Researcher: The target is a bacterial GatB/YqeY domain-containing protein, or possibly one domain of it, and the binder is a 73-residue minibinder.

The target sequence is MSLRETIANDFKAAFKERKLLEKGVLSLLQAEIKNREIEIGKREEGLNDEEVVLLVQRAIKQRKDSMQQYADAGRAELAEAEESEISVLDKYLPEQLSEEVIEKEVRKVIEKFGAGAGDFGKVMGAAMSALKGKTDGDTVRKIVQKLLA

The starting design is RSREEIAAELLAQAEEALARTPAFQELFEEQKPGLRELGRRDPALFAHQIDRLFRAAGVPREEYRDALAELLQ

Predicted structure:
């Protein structure tokens, strides 16, 4: 079952069960998916899982920015509301790998290419491709920097 | 202006901003009666909900920031 289909099913369940938090978050996410499909010409085939993950990450980032702004304004209750919405969205991200597992994958890439310090971009690109959607790029970058130092 | 009047204006602004985006317009029309009631009942929660719609649709925050701040006080 695709991530897009999982999101649609979860929305139907949230609507049926009157889970207002999930209903609100998922209805907006579905609109964002539809809008992206129109933008890139994929109305009929729909977005693949990687494309949906990017939208989920964007939606989380927008809410993190709002959460910080509400916290800075002394509106902790609104910051908590944003945090609750982020928790709903987190369910659609792949399980994030531990740094130990990421390090193992990066070491495999380095060994495969026989890479040294001058190969950062090459190793970074290959590692990100292998780990796409399973971790954030900043964590991968730090590990690549460490292992090629 | 009252908070109810500010909420009504933001709701009208959202309708205009989302008119060119069929996916968001459809969602907005479904949510509009509930948002109108929320603007009367709980302006701070309305501000939160409308901010989310504007941000998702790419409306520059400068266009509604002051109105939002008024509702959040």
């Amino acid at each position: 079952m695709s991530l897009r289909e999982t999101i649609a099913n979860d929305f139907k369940a949230a609507f049926k069960e009157r889970k207002l938090l999930e209903k609100g978050v998922l209805s907006l996410l579905q609109a964002e998916i539809k809008n992206r499909e129109i933008e890139i010409g994929k109305r009929e085939e729909g977005l693949n899982d990687e494309e949906v993950v990017l939208l989920v990450q964007r939606a989380i980032k927008q809410r993190k920015d709002s959460m910080q702004q509400y916290a800075d304004a002394g509106r902790a209750e609104l910051a908590e509301a944003e945090e609750s919405e982020i928790s709903v969205l987190d369910k659609y991200l792949p399980e994030q790998l531990s740094e130990e597992v990421i390090e193992k994958e990066v070491r495999k890439v380095i060994e495969k290419f026989g890479a040294g310090a001058g190969d950062f971009g090459k190793v970074m690109g290959a590692a990100m491709s292998a780990l796409k959607g399973k971790t954030d790029g900043d964590t991968v970058r730090k590990i690549v920097q460490k292992l090629l130092a | 202006r009252s908070r109810e009047e500010i909420a009504a204006e933001l709701l009208a602004q959202a309708e205009e901003a989302l008119a060119r985006t069929p996916a968001f317009q459809e969602l907005f029309e479904e949510q509009k009666p509930g948002l109108r009631e929320l603007g009367r009942r709980d302006p701070a929660l309305f501000a939160h909900q409308i901010d989310r719609l504007f941000r998702a649709a790419g409306v520059p925050r400068e266009e509604y920031r002051d109105a939002l701040a008024e509702l959040l006080q």

Where is the site?

Modeller: It is mostly helical. The target's S27, L28, A31, E32, K34 and N35 face binder helix 2, while a largely polar surface including Q62, R63, S66, Q69, Y70, E82 and E85 meets helices 3 and 4. All structures and outcomes here are predictions, and none comes from an experiment.

Researcher: What does R52Y do, in binder helix 3?

Modeller: It ranks worse than the starting design. The arginine forms a salt bridge with the target's E85, despite lying near the positive R63. Tyrosine gives up that charge pairing, which may matter, but the variant has no reliable pose to inspect.

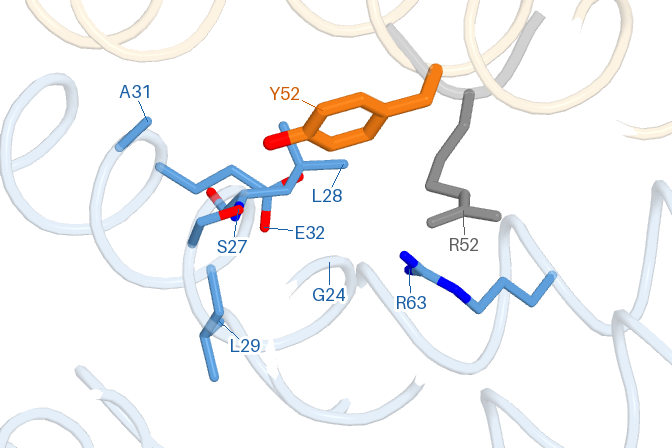
R52Y laid onto the earlier design's pose near target L28, E32 and R63, with the old side chain gray, the new one orange and target residues blue. Each close-up shows one of several predicted models, with close polar atoms joined by dashes; the text goes by what most predictions agree on, which may be fewer bonds.

Researcher: And Q31M, R52L and R61N together?

Modeller: That variant comes out behind in the prediction, and its placement is uncertain. Binder Q31 only grazes the target's S27, but the other mutations replace arginines that bond to target E85 and Q69. Their separate effects are unknown.

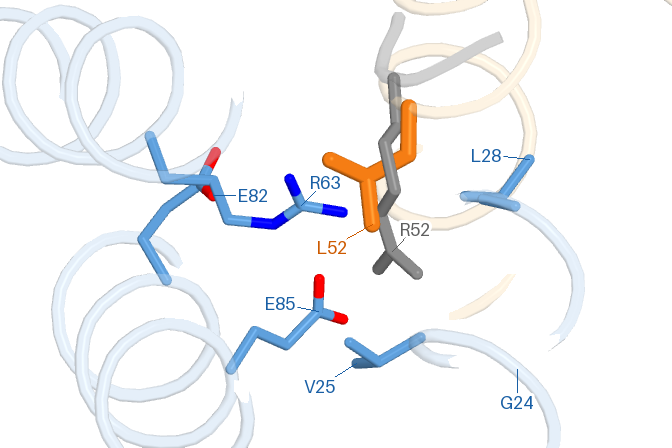
R52L with target L28, R63, E82 and E85.

Researcher: What about Q49K, also in helix 3?

Modeller: Predicted affinity is higher, so this becomes the working design. Neither glutamine nor lysine makes steady contact with the target, but the binder's R52 gains a salt bridge to target E82. The benefit may be indirect, perhaps from added positive charge on a helix facing glutamates.

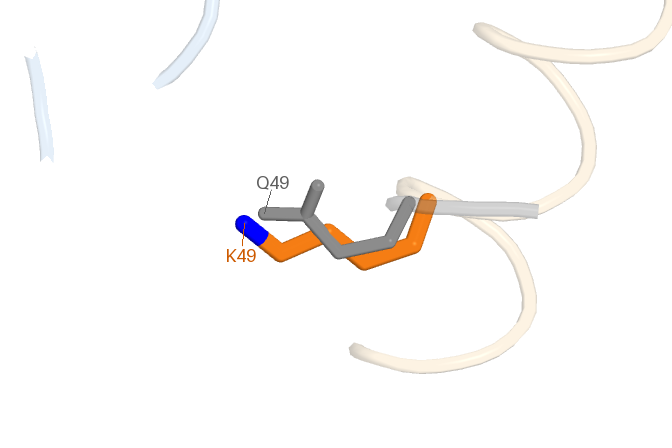
Q49K, with no target residue close enough to draw.

Researcher: Suppose we add A23L, F24H and R52Q.

Modeller: The result is a large predicted loss, with no dependable pose. In the working design, A23 rests against target K34 and N35, F24 covers L28, A31, E32 and N35, and R52 pairs with E82 and E85. Crowding at 23, polarity at 24 or lost charge at 52 could each contribute.

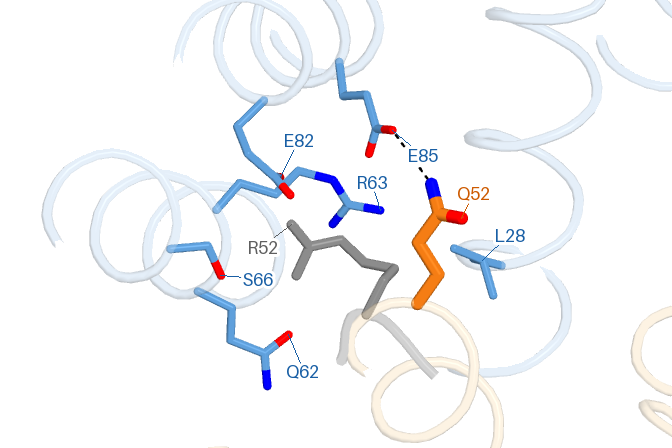
R52Q with target L28, R63, E82 and E85.

Researcher: How does L27W fare, in helix 2?

Modeller: It ranks far worse. The leucine packs against target S27 and L28. Tryptophan keeps those contacts, reaches A31 and hydrogen-bonds to S27. Elsewhere, however, binder H48 loses target L78, A56 loses L28, and L72 loses its backbone hydrogen bond to R75. The bulky ring may shift the whole binder, so local gains can mislead.

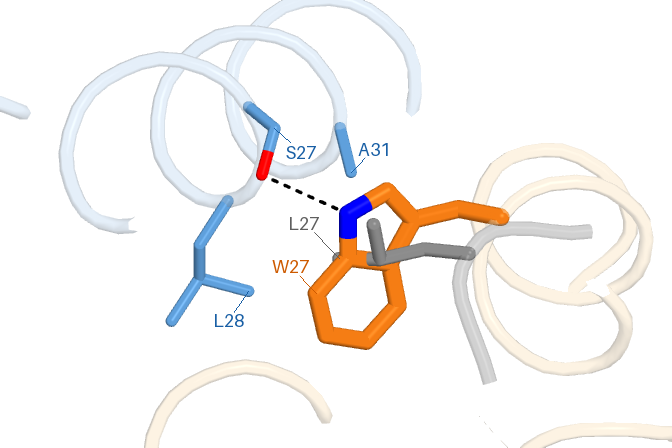
L27W with target S27, L28 and A31.

Researcher: What happens with A12S and Q31N?

Modeller: Predicted affinity decreases. Position 12, in helix 1, has no steady target contact either way, and the shorter asparagine at 31 gives up only a faint touch on target S27. Serine favors helices less than alanine does, but the contacts don't explain the result.

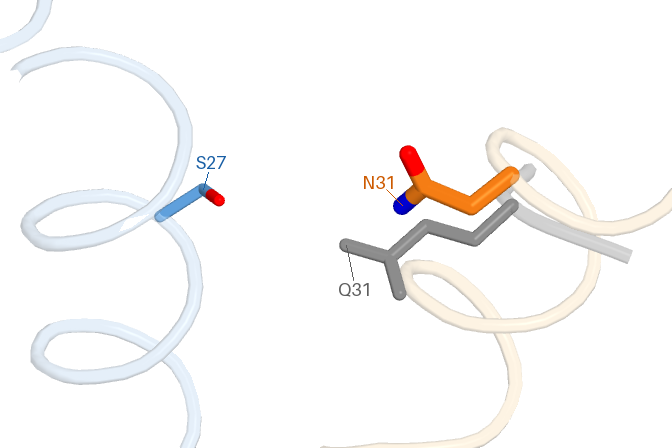
Q31N with target S27.

Researcher: And A8S with Q13I, both in helix 1?

Modeller: Predicted affinity increases greatly, and both join Q49K in the working design. Neither position holds a contact with the target, before or after. Binder R52 gains a hydrogen bond to target S66 and loses its bridge to E85, while H48 stops packing against Y70 and L78. An effect on how the binder's helices settle is plausible, though neither mutation can be credited individually.

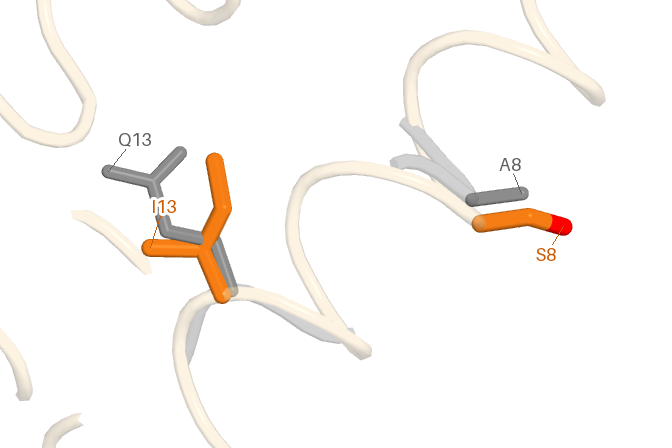
A8S and Q13I, with no target residue close enough to draw.

Researcher: What does A17S do in that same helix?

Modeller: It ranks about the same and is not kept. Neither side chain engages the target, and the position seems to tolerate a small polar group.

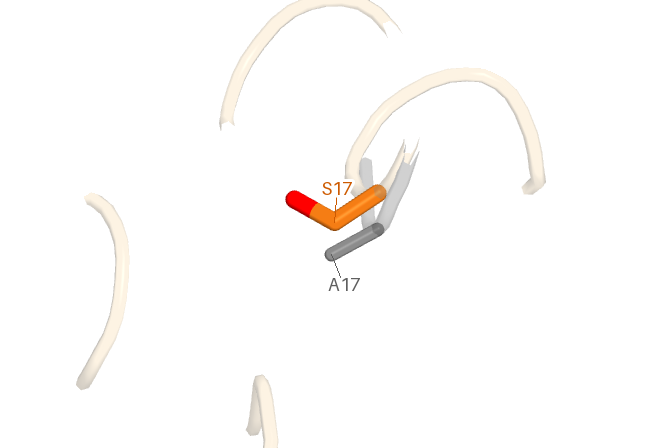
A17S, with no target residue close enough to draw.

Researcher: How about L27M with D51E?

Modeller: The pair comes out far behind in the prediction. Methionine keeps the leucine's contacts with target S27 and A31 but misses L28, and glutamate at 51 loses the aspartate's light touch on S66 and Y70. Binder H48 trades its hydrogen bond to target E85 for one to Y70, R52 trades S66 for E85, and E26 loses its salt bridge to K34. Modest substitutions can apparently rearrange a broad area.

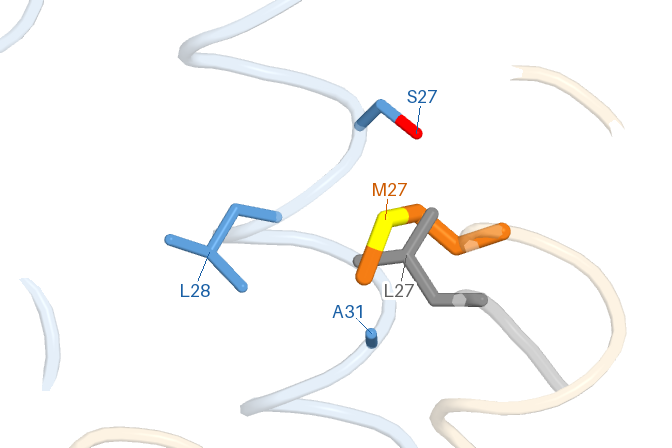
L27M with target S27, L28 and A31.

Researcher: What about Q31N alone?

Modeller: Predicted affinity is essentially unchanged, so the working design stays. The glancing contact with target S27 disappears and seems dispensable. That casts suspicion on A12S in the earlier pairing, although the surrounding sequence has since changed.

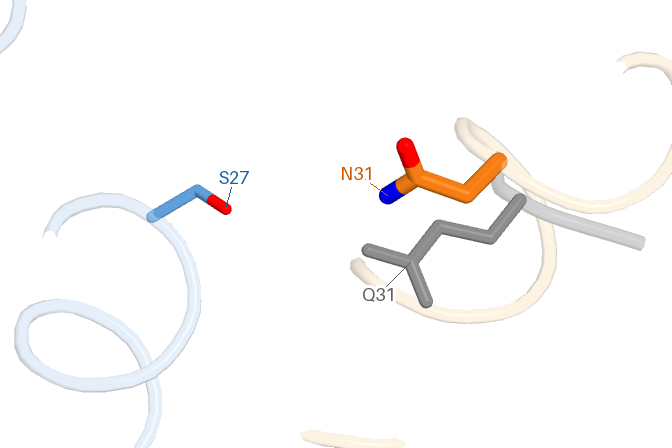
Q31N with target S27.

Researcher: And F24S with R55S?

Modeller: They rank much worse, and the binder cannot be placed with confidence. Serine is too small to replace the phenylalanine's packing across target L28, A31, E32 and N35. At 55, the arginine hydrogen-bonds to target Q69, alongside a backbone hydrogen bond with Q62, and serine has far less reach. Either mutation could be responsible.

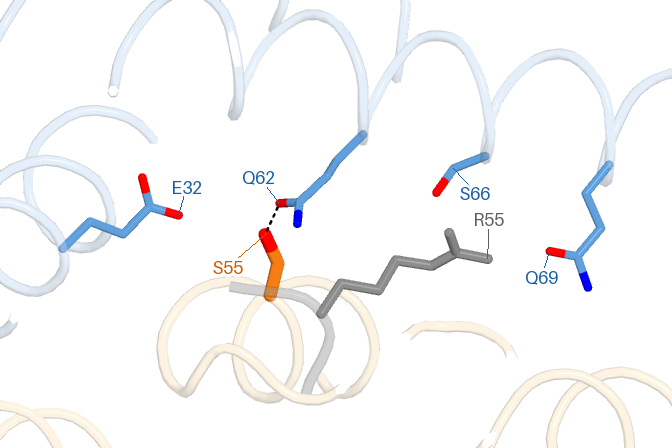
R55S with target E32, Q62, S66 and Q69.

Researcher: What do R52E and R55L do together?

Modeller: They come out about level in the prediction and are not carried forward. Binder R52 pairs with target E82 and hydrogen-bonds to S66, but sits beside the like-charged R63. Glutamate reverses this, bridging to R63 while lying near the negative E82 and E85. The mixed charges of this pocket may offer either sign a partner. Leucine at 55 loses the bond to target Q69 but keeps the backbone hydrogen bond with Q62.

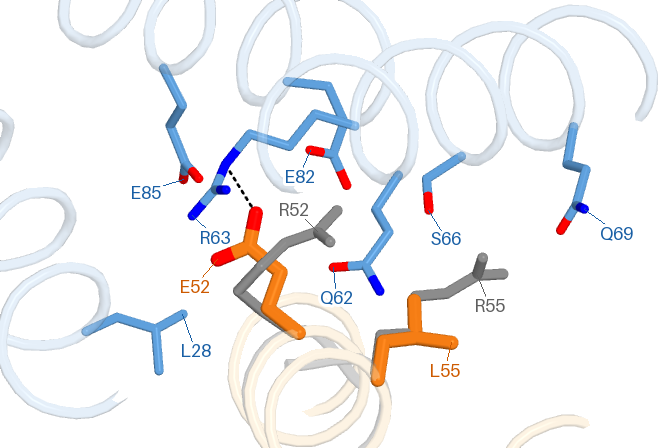
R52E and R55L with target Q62, R63, S66, Q69, E82 and E85.

Researcher: Take E26D, L27S and D51W.

Modeller: Predicted affinity is much lower. The shorter aspartate at 26 loses the salt bridge to target K34. Serine at 27 hydrogen-bonds to target S27 but gives up the leucine's packing there and against L28 and A31. Tryptophan at 51 only brushes S66 and Y70, as aspartate does. Binder E30 and H48 gain hydrogen bonds to target S27 and Y70, while bonds to E85, S66 and Q62 disappear. New polar contacts seem not to compensate for these losses.

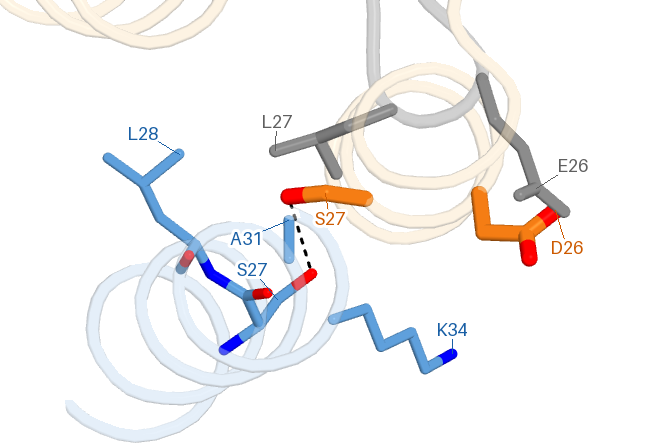
L27S and E26D with target S27, L28, A31 and K34.

Researcher: What about L18F with F24T?

Modeller: That is a large predicted loss, without a trustworthy pose. Binder L18 has no steady target contact, so a ring there might act through the fold. Threonine at 24 puts a small polar group where phenylalanine covers target L28 and A31. Like histidine and serine, it may be too polar for that patch, though none of them appears alone.

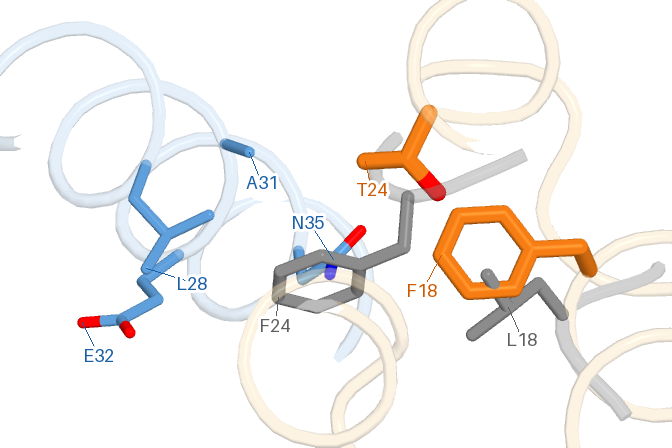
F24T and L18F with target L28, A31, E32 and N35.

Researcher: And F24I, Q31N and E63R?

Modeller: This variant ranks better, and all three enter the working design. Isoleucine packs only against target A31, giving up L28, E32 and N35, yet it keeps the position hydrophobic. Binder A23 swaps packing against target N35 for a backbone hydrogen bond, and E26 loses its bridge to K34. Neither the new N31 nor the binder's own R63, in helix 4, has steady target contact. The source of the predicted gain is unresolved, but an aromatic ring at 24 appears unnecessary.

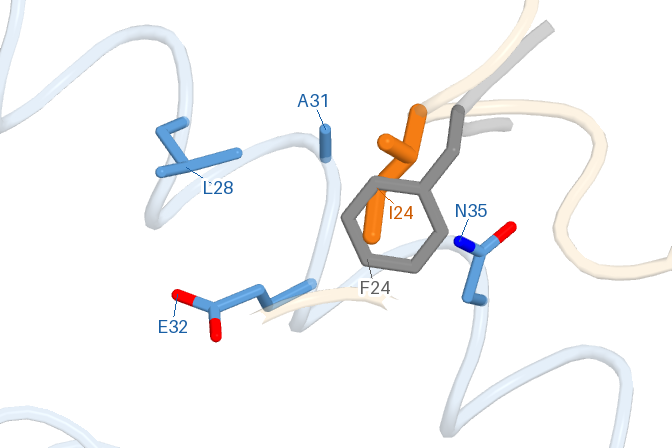
F24I with target L28, A31, E32 and N35.

Researcher: How do L27I, R52K and A56L fare?

Modeller: Predicted affinity falls sharply, and no convincing pose emerges. Binder A56 lies against target L28 and E32, with a backbone hydrogen bond to R58, so leucine may not fit. Isoleucine changes the branching at 27, which also meets target L28. Lysine at 52 keeps the charge but may not bond to both S66 and E82 as arginine does. These possibilities cannot be separated.

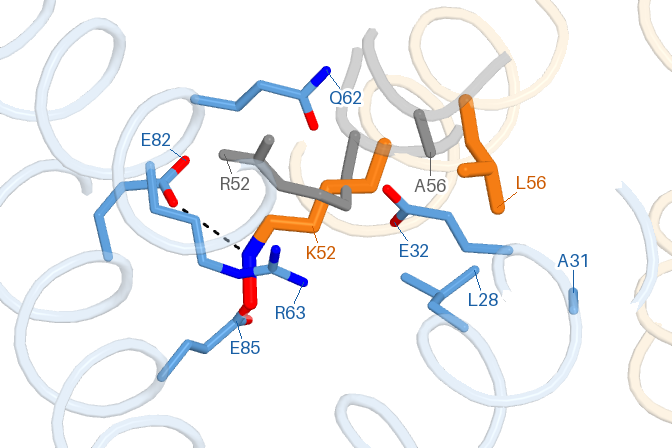
R52K and A56L with target L28, E32, R63, E82 and E85.

Researcher: What does P22A do, in helix 2?

Modeller: It comes out far behind in the prediction. Proline and alanine both just skim target N35, so the contacts offer no explanation. Proline's rigid backbone may help set the geometry of the segment carrying binder residues 23 and 24.

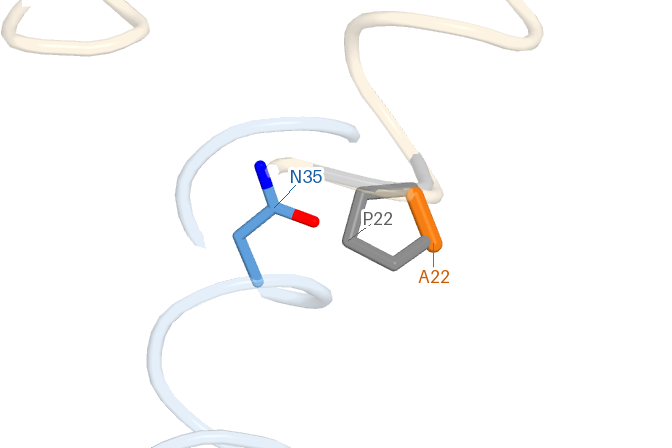
P22A with target N35.

Researcher: Which design is best overall?

Modeller: The one carrying A8S, Q13I, F24I, Q31N, Q49K and E63R. It ranks far better than the start, and its predicted interface is confident.

Its sequence is RSREEIASELLAIAEEALARTPAIQELFEENKPGLRELGRRDPALFAHKIDRLFRAAGVPRERYRDALAELLQ

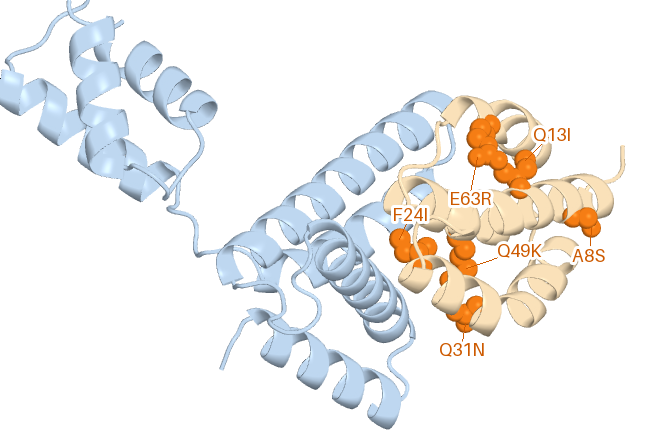
The final complex, with the target pale blue, the binder pale orange and side chains that differ from the start as orange spheres.

Researcher: So what does this target want from a binder?

Modeller: The predictions favor nonpolar side chains of the right shape around target L28 and A31. That means leucine at binder position 27, a hydrophobic residue such as isoleucine at 24, and probably small alanines at 23 and 56, with proline kept at 22. Every variant replacing L27, or making 24 polar, ranks far worse, although most carry other mutations too.

On the polar surface, they favor hydrogen-bonding and charged partners. Binder H48 bonds to target E82 and E85, D51 to Y70, R52 to S66 and E82, and R55 to Q62, S66 and Q69, while L72 has a backbone hydrogen bond with R75. Arginine is the best-supported choice at 52, and glutamate holds level there when paired with R55L. Uncharged residues at 52 appear only in variants that rank worse, as does lysine.

The predictions argue against adding bulk near target L28 or trading its packing for a hydrogen bond. They also reward attention beyond the interface, since the mutations kept at binder positions 8, 13, 49 and 63 make no steady contact with the target.